The target was a homing endonuclease LAGLIDADG domain-containing protein from the Patescibacteria group.

Target sequence: MGSRSKINLAYVADFLDGDGSLMFQIKKRKDGALKKRLMATICFYQDTRHERELYWIQQRFGIGCISRRNDGMTELRINGYAQVRDILKKLIPYKSYSPFLV

Starting minibinder sequence: MNSAEILLRVENFSPEVKRELYSIFVDVFGDVPEDVSNEEAKRFIKRLKKRVEELEKKYGVEFDYEL

The predicted pose of the binder on its target:
């Protein structure tokens, strides 16, 4: 198996902004603990005829599950608070063209 | 009492709005561990809510969340 594609993170960020979703949750622990659990999910969606892009994204991050739906759509689902947080940190330009940060 | 609390769902918004929401998420939760105390959760929820309300005013939108 050769090297994975050098997919551009800017491309993935644009993909997430256009055809992706984020769900963020805080879950109460059942045992009455004084702690809460942070949960998050990213989904990327694509027409199944073009699902190859989802496999490239999955390979770029090394995580996530791809499922083909019955309605002609395919999705890449990435579950996990730490995983989602770290992906978003990579996709969002820290020092992009923002007058408030520069 | 719910088994889960949905704080924020980012799905059906313009790319511009989504991008800013993702940035806010990273700003508020970038160094926050998966398990937090009740007091930490309250603090992070308050910060998130403030930033989201500013974004809602900026774009004239309303997000679906419970905080």
């Amino acid at each position: 198996m050769g090297s994975r594609s050098k997919i551009n993170l800017a491309y993935v960020a644009d993909f997430l902004d256009g055809d992706g979703s984020l769900m963020f949750q805080i879950k109460k622990r059942k045992d009455g603990a004084l702690k809460k659990r942070l949960m998050a999910t990213i989904c990327f969606y694509q027409d199944t005829r073009h699902e190859r892009e989802l496999y490239w994204i999955q390979q770029r991050f090394g995580i996530g599950c791809i499922s083909r739906r019955n309605d002609g759509m395919t999705e890449l689902r990435i579950n996990g608070y730490a995983q989602v947080r770290d992906i978003l940190k990579k996709l969002i330009p820290y020092k992009s063209y923002s007058p408030f940060l520069v | 009492m719910n088994s889960a609390e949905i704080l924020l769902r980012v799905e059906n918004f313009s790319p511009e709005v989504k991008r800013e929401l993702y940035s806010i998420f990273v700003d508020v939760f970038g160094d926050v561990p998966e398990d937090v105390s009740n007091e930490e959760a309250k603090r992070f929820i308050k910060r998130l809510k403030k930033r989201v309300e500013e974004l809602e005013k900026k774009y004239g939108v309303e997000f679906d969340y419970e905080l």

All structures and shifts in binding described here were computed predictions, not measurements.

After the changes S3Q and K18T, predicted affinity was far lower than for the parent sequence, the best design so far and at this point the starting one. Binder K18 had rested against target D17 and hydrogen-bonded to the backbone of target D17 and G20. Threonine, probably too short for that role, only grazed D17, and binder P15 and R19 also stopped packing there. Q3, in a binder loop, reached target K28, but neither change was kept.

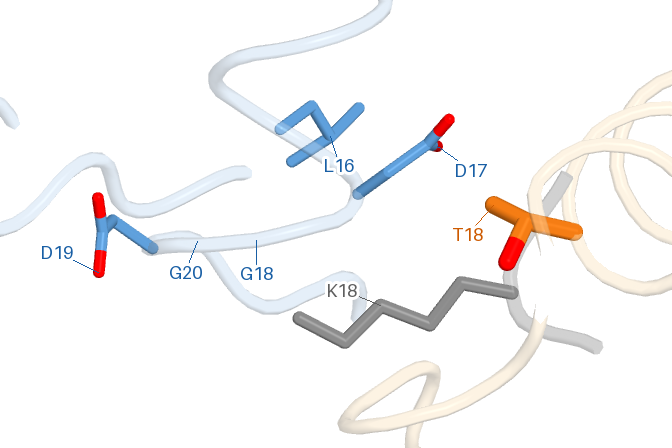
K18T near target D17 and G20, with the old side chain in gray, the new one in orange and target residues in blue. Dashes in these pictures mark polar contacts in a single prediction; a bond that most other predictions lack is treated as absent in the text.

When K18E and V36A were introduced, the predicted verdict was severe impairment. E18 formed a salt bridge with target K95 but put a negative charge close to target D17, a likely source of repulsion. In the binder's central loop, A36 kept the backbone hydrogen bond to target K36 while giving up valine's packing against target K36 and L38.

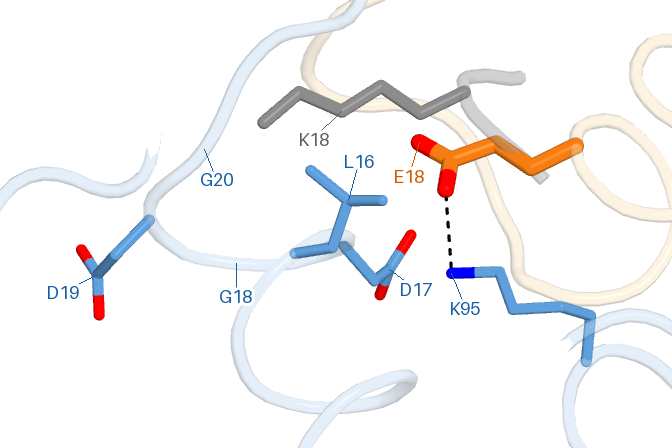
K18E with target L16 through G20 and K95.

The short version for V10Y with V32F: worse predicted binding. Binder V10 had touched target L22 and paired with its backbone, whereas Y10 found no lasting contact. Farther along the binder's strand, the backbone bonds to target F24 and I26 also disappeared, suggesting that the ring did not fit the paired strands. In the central loop, F32 kept a backbone hydrogen bond to target Y81 but lost the one to R85.

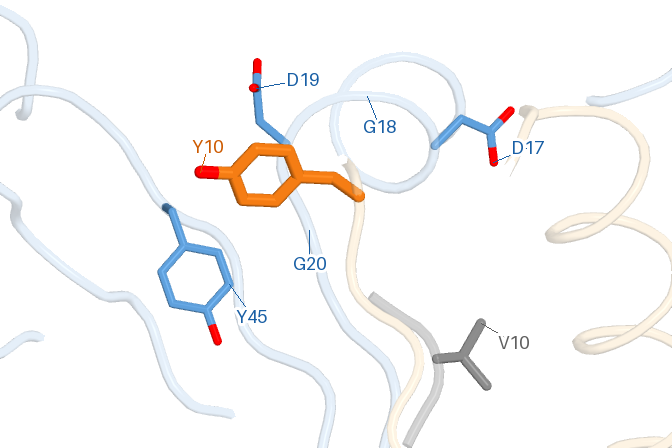
V10Y near target D17 through G20 and Y45, with the old binder overlaid on the new pose.

With V36D and S37L, modelled affinity fell steeply. The variant could not be placed on the target with confidence, so its contacts could not be read. Binder S37 had only skimmed target L34 and K35, but V36 had nestled against target K36 and L38, where a charged aspartate was plausibly a poor substitute.

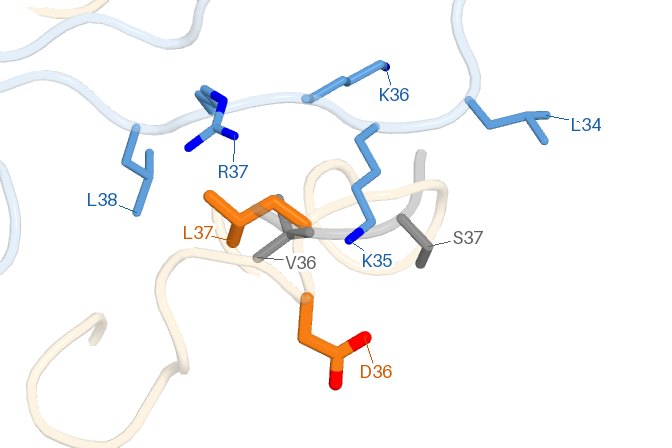
V36D and S37L beside target L34 through L38.

Introducing L8K and V10A brought a prediction of greatly impaired binding. These binder residues had paired with the backbone of target F24 and L22, respectively, and neither replacement held a stable contact. Binder E5 and L7 lost their backbone bonds too. Although such bonds do not involve side chains, leucine and valine may have helped hold the strand in position.

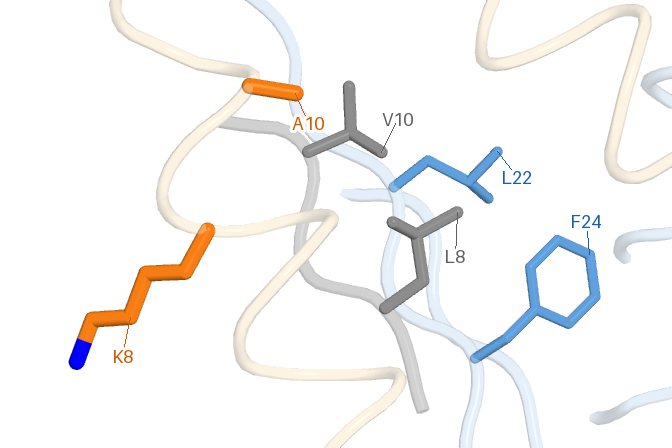
L8K and V10A with target L22 and F24.

For R19E and Y22P, both in the binder's first helix, the forecast was much worse binding. Reversing the charge at 19 removed the salt bridge to target D17, leaving E19 against target K95. P22 touched target L88 and K95 but no longer covered L16 and L22 as tyrosine had. Proline also lacks the backbone NH that a helix uses for hydrogen bonding, so it may have distorted this segment.

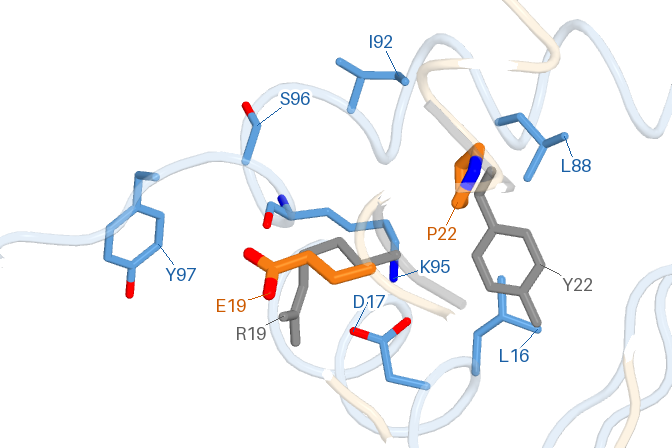
R19E and Y22P among target L16, D17, L88, I92 and K95.

After K18F and A41D, the expected affinity was far below that of the parent sequence. No reliable bound arrangement emerged, leaving the cause uncertain. Phenylalanine could not have supplied lysine's side-chain hydrogen bonds to the target backbone, and aspartate added a charge where A41, in the binder's second helix, had sat against target K36.

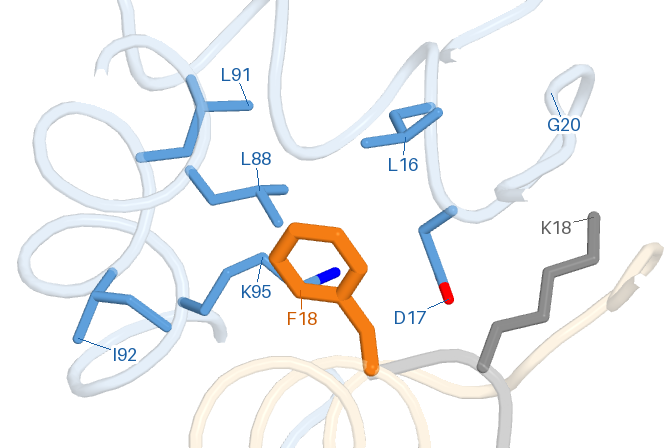
K18F with surrounding target residues, including L16, D17, G20 and K95.

Once S3I and L8Y were in place, the computed verdict was impairment. Binder I3 met target K36, but Y8 merely brushed target L22 and M23 and lost leucine's backbone bond to F24. Binder I6 took over that bond, while E5 let go of target I26. The strand appeared to have slipped out of register, meaning that its residues faced different partners.

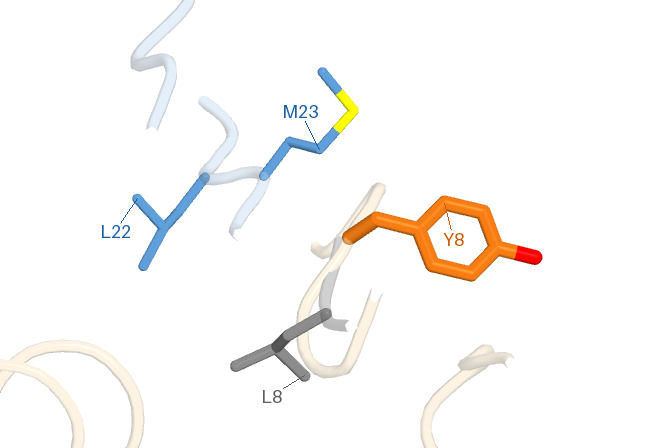
L8Y beside target L22 and M23, with the old binder overlaid on the new pose.

In brief, E5I with L7H was predicted to bind worse. Binder E5 had paired with the backbone of target I26, and L7 had paired with F24 while leaning on both residues. Their replacements simply lay against target Q25 and M23, respectively. Binder A4 picked up the bond to I26, but L8 and V10 lost their backbone pairing, again suggesting a displaced strand.

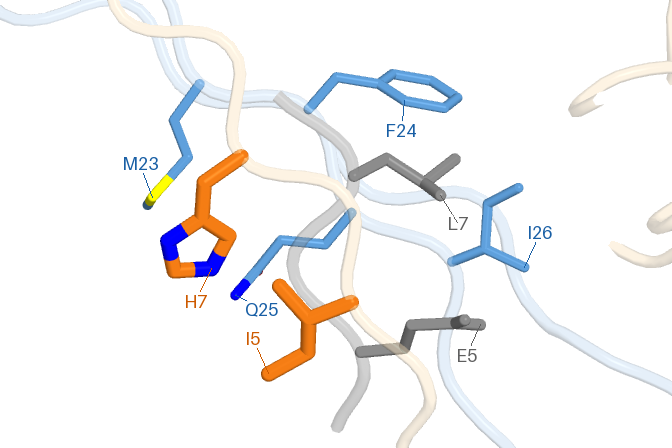
E5I and L7H along target M23 through I26.

Following K18L and P33Y, predicted affinity dropped sharply. Binder L18 still touched target D17, but its hydrocarbon side chain could not hydrogen-bond to the backbone of D17 or G20. Loop residue 33 made only glancing contact as either proline or tyrosine. The binder's strand also shifted its pairing, although neither change lay within it.

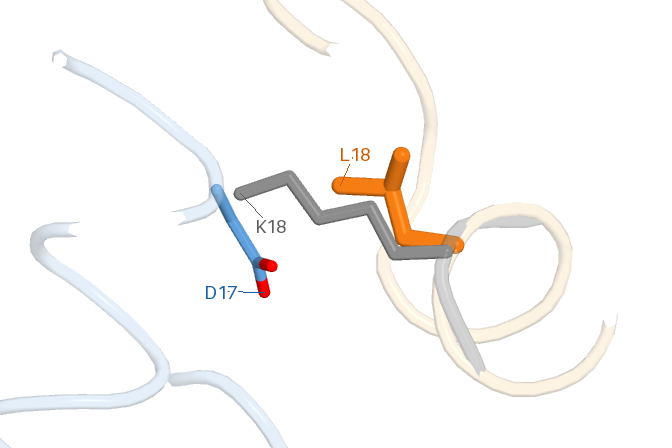
K18L beside target D17, with the old binder overlaid on the new pose.

When F25Y and F29L were made in the first helix, binding was predicted to suffer. Binder F25 had fitted among target L22, F24, R85 and L88, and tyrosine retained only L22 and F24. Binder L29 stayed on target F24 and met Y81 and R85, but lost the contact with L38 and the backbone bond to Y81. This largely nonpolar patch may have suited phenylalanine better than a hydroxyl-bearing ring or a smaller side chain.

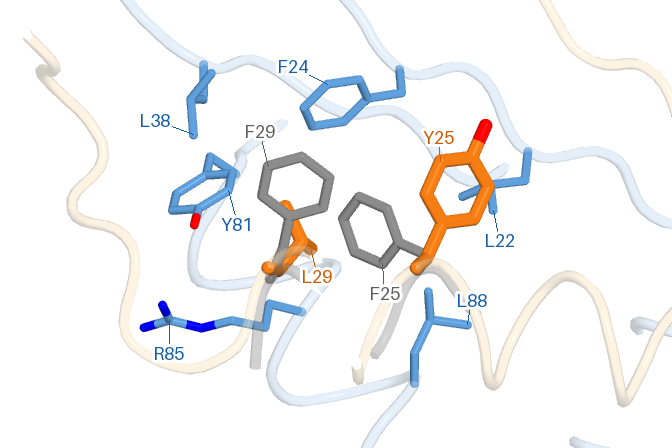
F25Y and F29L among target L22, F24, L38, Y81, R85 and L88.

For R19M with V36T, the predicted result was much weaker binding. Like glutamate before it, binder M19 left target D17 for K95, which suggested that arginine's positive charge mattered. Binder T36, similar to valine in shape but more polar, preserved the backbone bond to target K36 and the contact with L38, yet no longer packed against K36.

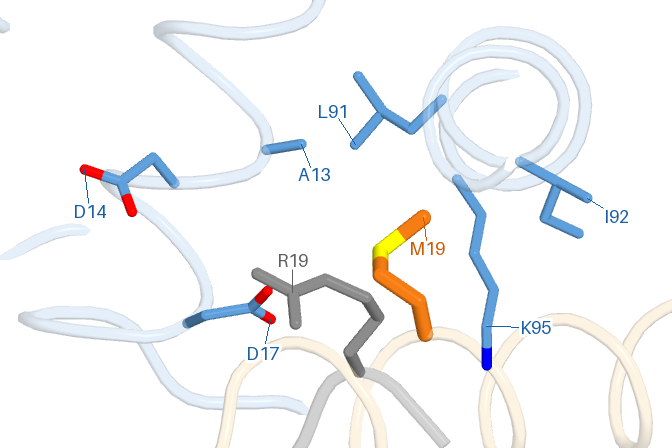
R19M near target D14, D17, I92 and K95.

After I6L and S23P, modelled affinity was lower. Binder residue 6 moved from touching target Q25 to lying against I26 and pairing with its backbone, while L7 traded target F24 and I26 for M23 and Q25. P23 made closer contact with target I92 than serine had, but placing proline inside the first helix may have carried a cost.

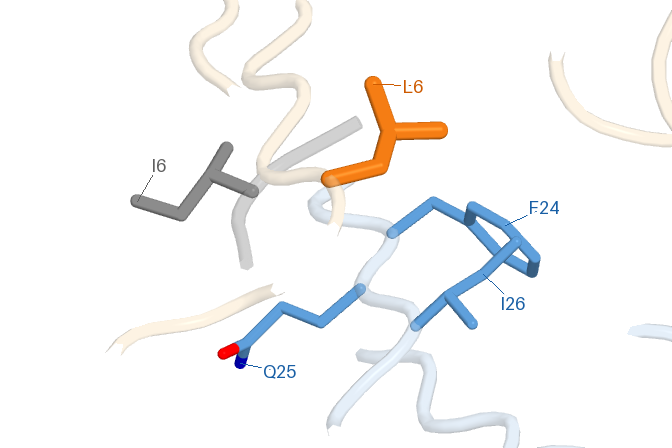
I6L beside target F24, Q25 and I26.

With E5K and V26S introduced, the prediction was impaired binding. Binder K5 paired with target F24 instead of I26 and touched M23 and Q25, while L7 lost its hold on F24. In the first helix, V26 had filled space beside target L88, K89 and I92. Small, polar serine only grazed I92, probably leaving that surface poorly covered.

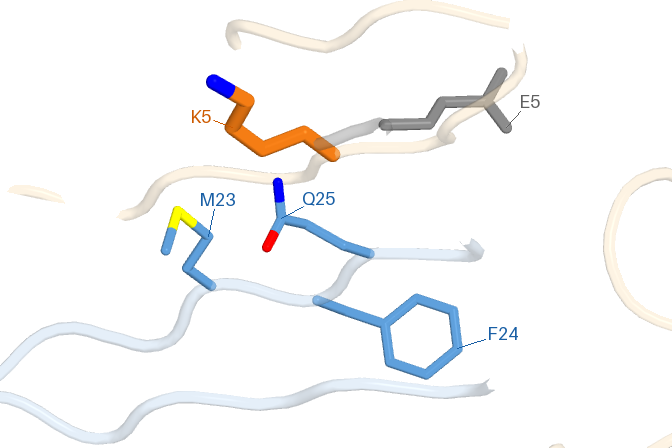
E5K beside target M23, F24 and Q25, with the old binder overlaid on the new pose.

The short version for P15E with N38D: weaker predicted binding. D38, in the binder's second helix, gained a salt bridge to target K36 but lost asparagine's packing and backbone bond with target L34. E15 lay against target D17 and G18, bringing an acid to an already acidic site, and binder K18 lost its hydrogen bond to the D17 backbone. The parent sequence remained the starting design.

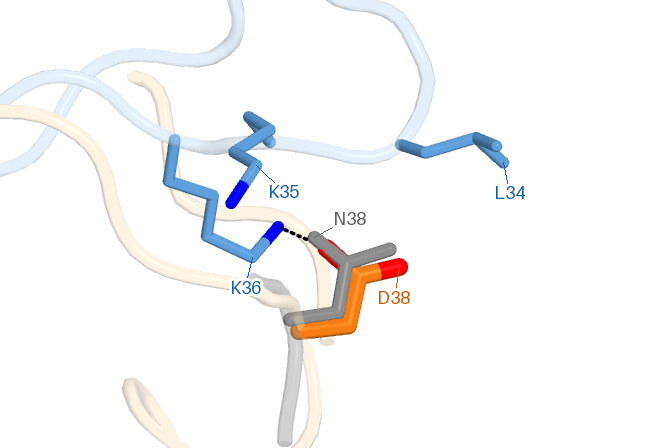
N38D with target L34, K35 and K36.

After E16K and N38D, predicted affinity was higher. Binder D38 again formed the salt bridge to target K36, this time keeping the backbone bond to L34, and binder L7 and L8 gained packing against target Q25 and F24, respectively. Binder residue 16 had no persistent target contact before or after, though lysine may have been more compatible with the acidic region around target D17. The differing outcomes with N38D suggested that its companion change mattered. Both changes were carried into the new parent sequence.

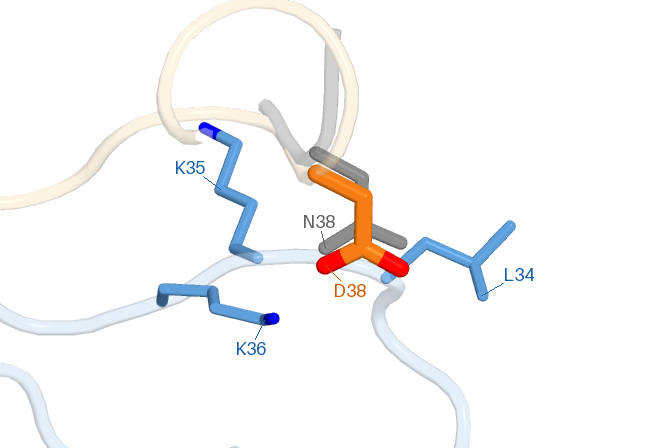
N38D alongside target L34 through K36.

When K18R and D35E were added, the computed verdict was heavy impairment. Binder R18 hydrogen-bonded to the backbone of target D17, G18 and G20 but lost lysine's packing against D17. In the central loop, the longer E35 exchanged a salt bridge with target R37 for one with R29, and binder L7 also came away from target F24. Both changes preserved charge, and these contacts did not clearly explain so large a decline. Neither was kept.

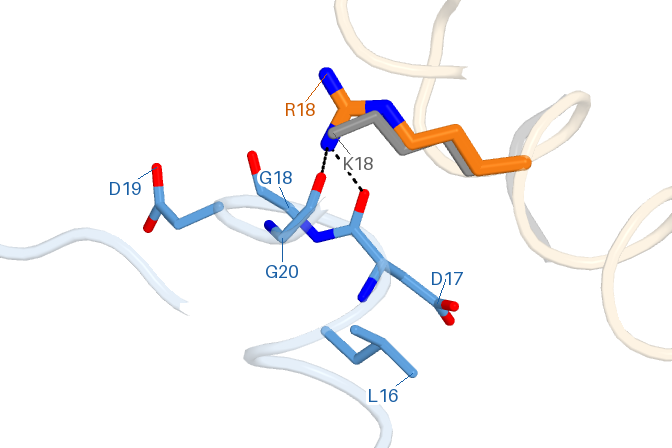
K18R with target L16 through G20.

For I6H with A41V, the forecast was better binding. Binder I6 had touched target M23 in the parent sequence, whereas H6 lay against I26 and paired with its backbone. Binder V41 kept alanine's contact with target K36 and reached I26 as well, so the strand and second helix plausibly enclosed that nonpolar residue together. Binder L7 lost its contacts with target F24 and I26 and met M23. A similar strand shift had accompanied the predicted decline with I6L and S23P, so the shift alone did not explain the gain. Both changes joined the parent sequence.

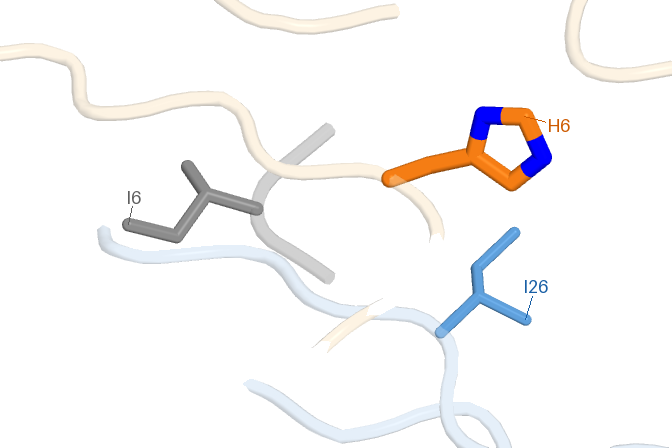
I6H beside target I26, with the old binder overlaid on the new pose.

After R9V and G30P, expected affinity was much lower. Binder residue 9 touched target M23 as either arginine or valine. Just past the first helix, G30 had made a backbone hydrogen bond to target K89, whereas P30 bonded to Y81 and R85, and binder F29 lost its own bond to Y81. Rigid proline may have redirected a turn that relied on glycine's flexibility. The parent sequence stayed as it was.

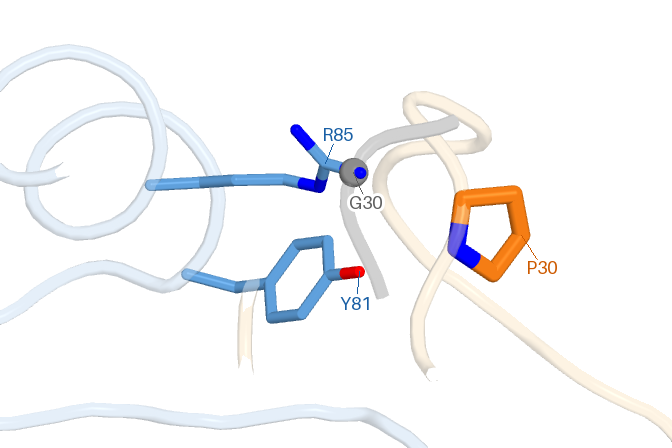
G30P near target Y81 and R85, with the old binder overlaid on the new pose.

The best design overall carried I6H, E16K, N38D and A41V. It was predicted to bind far better than the starting design, and its interface was modelled with confidence.

Final sequence: MNSAEHLLRVENFSPKVKRELYSIFVDVFGDVPEDVSDEEVKRFIKRLKKRVEELEKKYGVEFDYEL

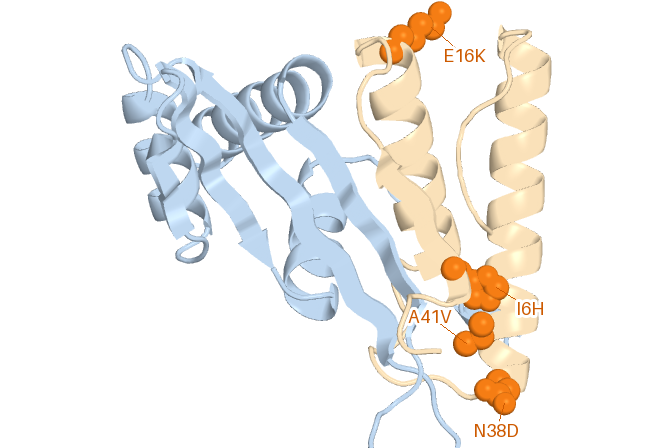
The whole final complex, with the target in pale blue, the binder in pale orange and side chains that differ from the start as orange spheres.

Because changes always came in pairs, the preferences at individual positions remained inferences. The predictions favored a binder strand paired with the backbone of target L22, F24 and I26, with leucine at binder position 8, compact valine at 10, and H6 and V41 together against target I26. In the first helix, they favored aromatic Y22, F25 and F29 and nonpolar V26 over the surface formed by target L16, L22, F24, L38, L88 and I92.

Around target D14 and D17, the predictions favored positive charge, specifically binder K18 for hydrogen bonds to the target backbone and R19 for salt bridges. Lysine at 16 accompanied a gain without direct contact. The target's basic R29, K36 and R37 were matched by acidic binder E34, D35 and D38, with flexible G30 leading into the loop and nonpolar V36 against target K36 and L38.

The predictions argued against variants that replaced binder K18, even with arginine, removed the positive charge at 19, or brought an acid close to target D17. They also disfavored those with tyrosine at binder position 8 or 10, smaller or more polar side chains at 26 or 36, or a new proline in or just after the first helix.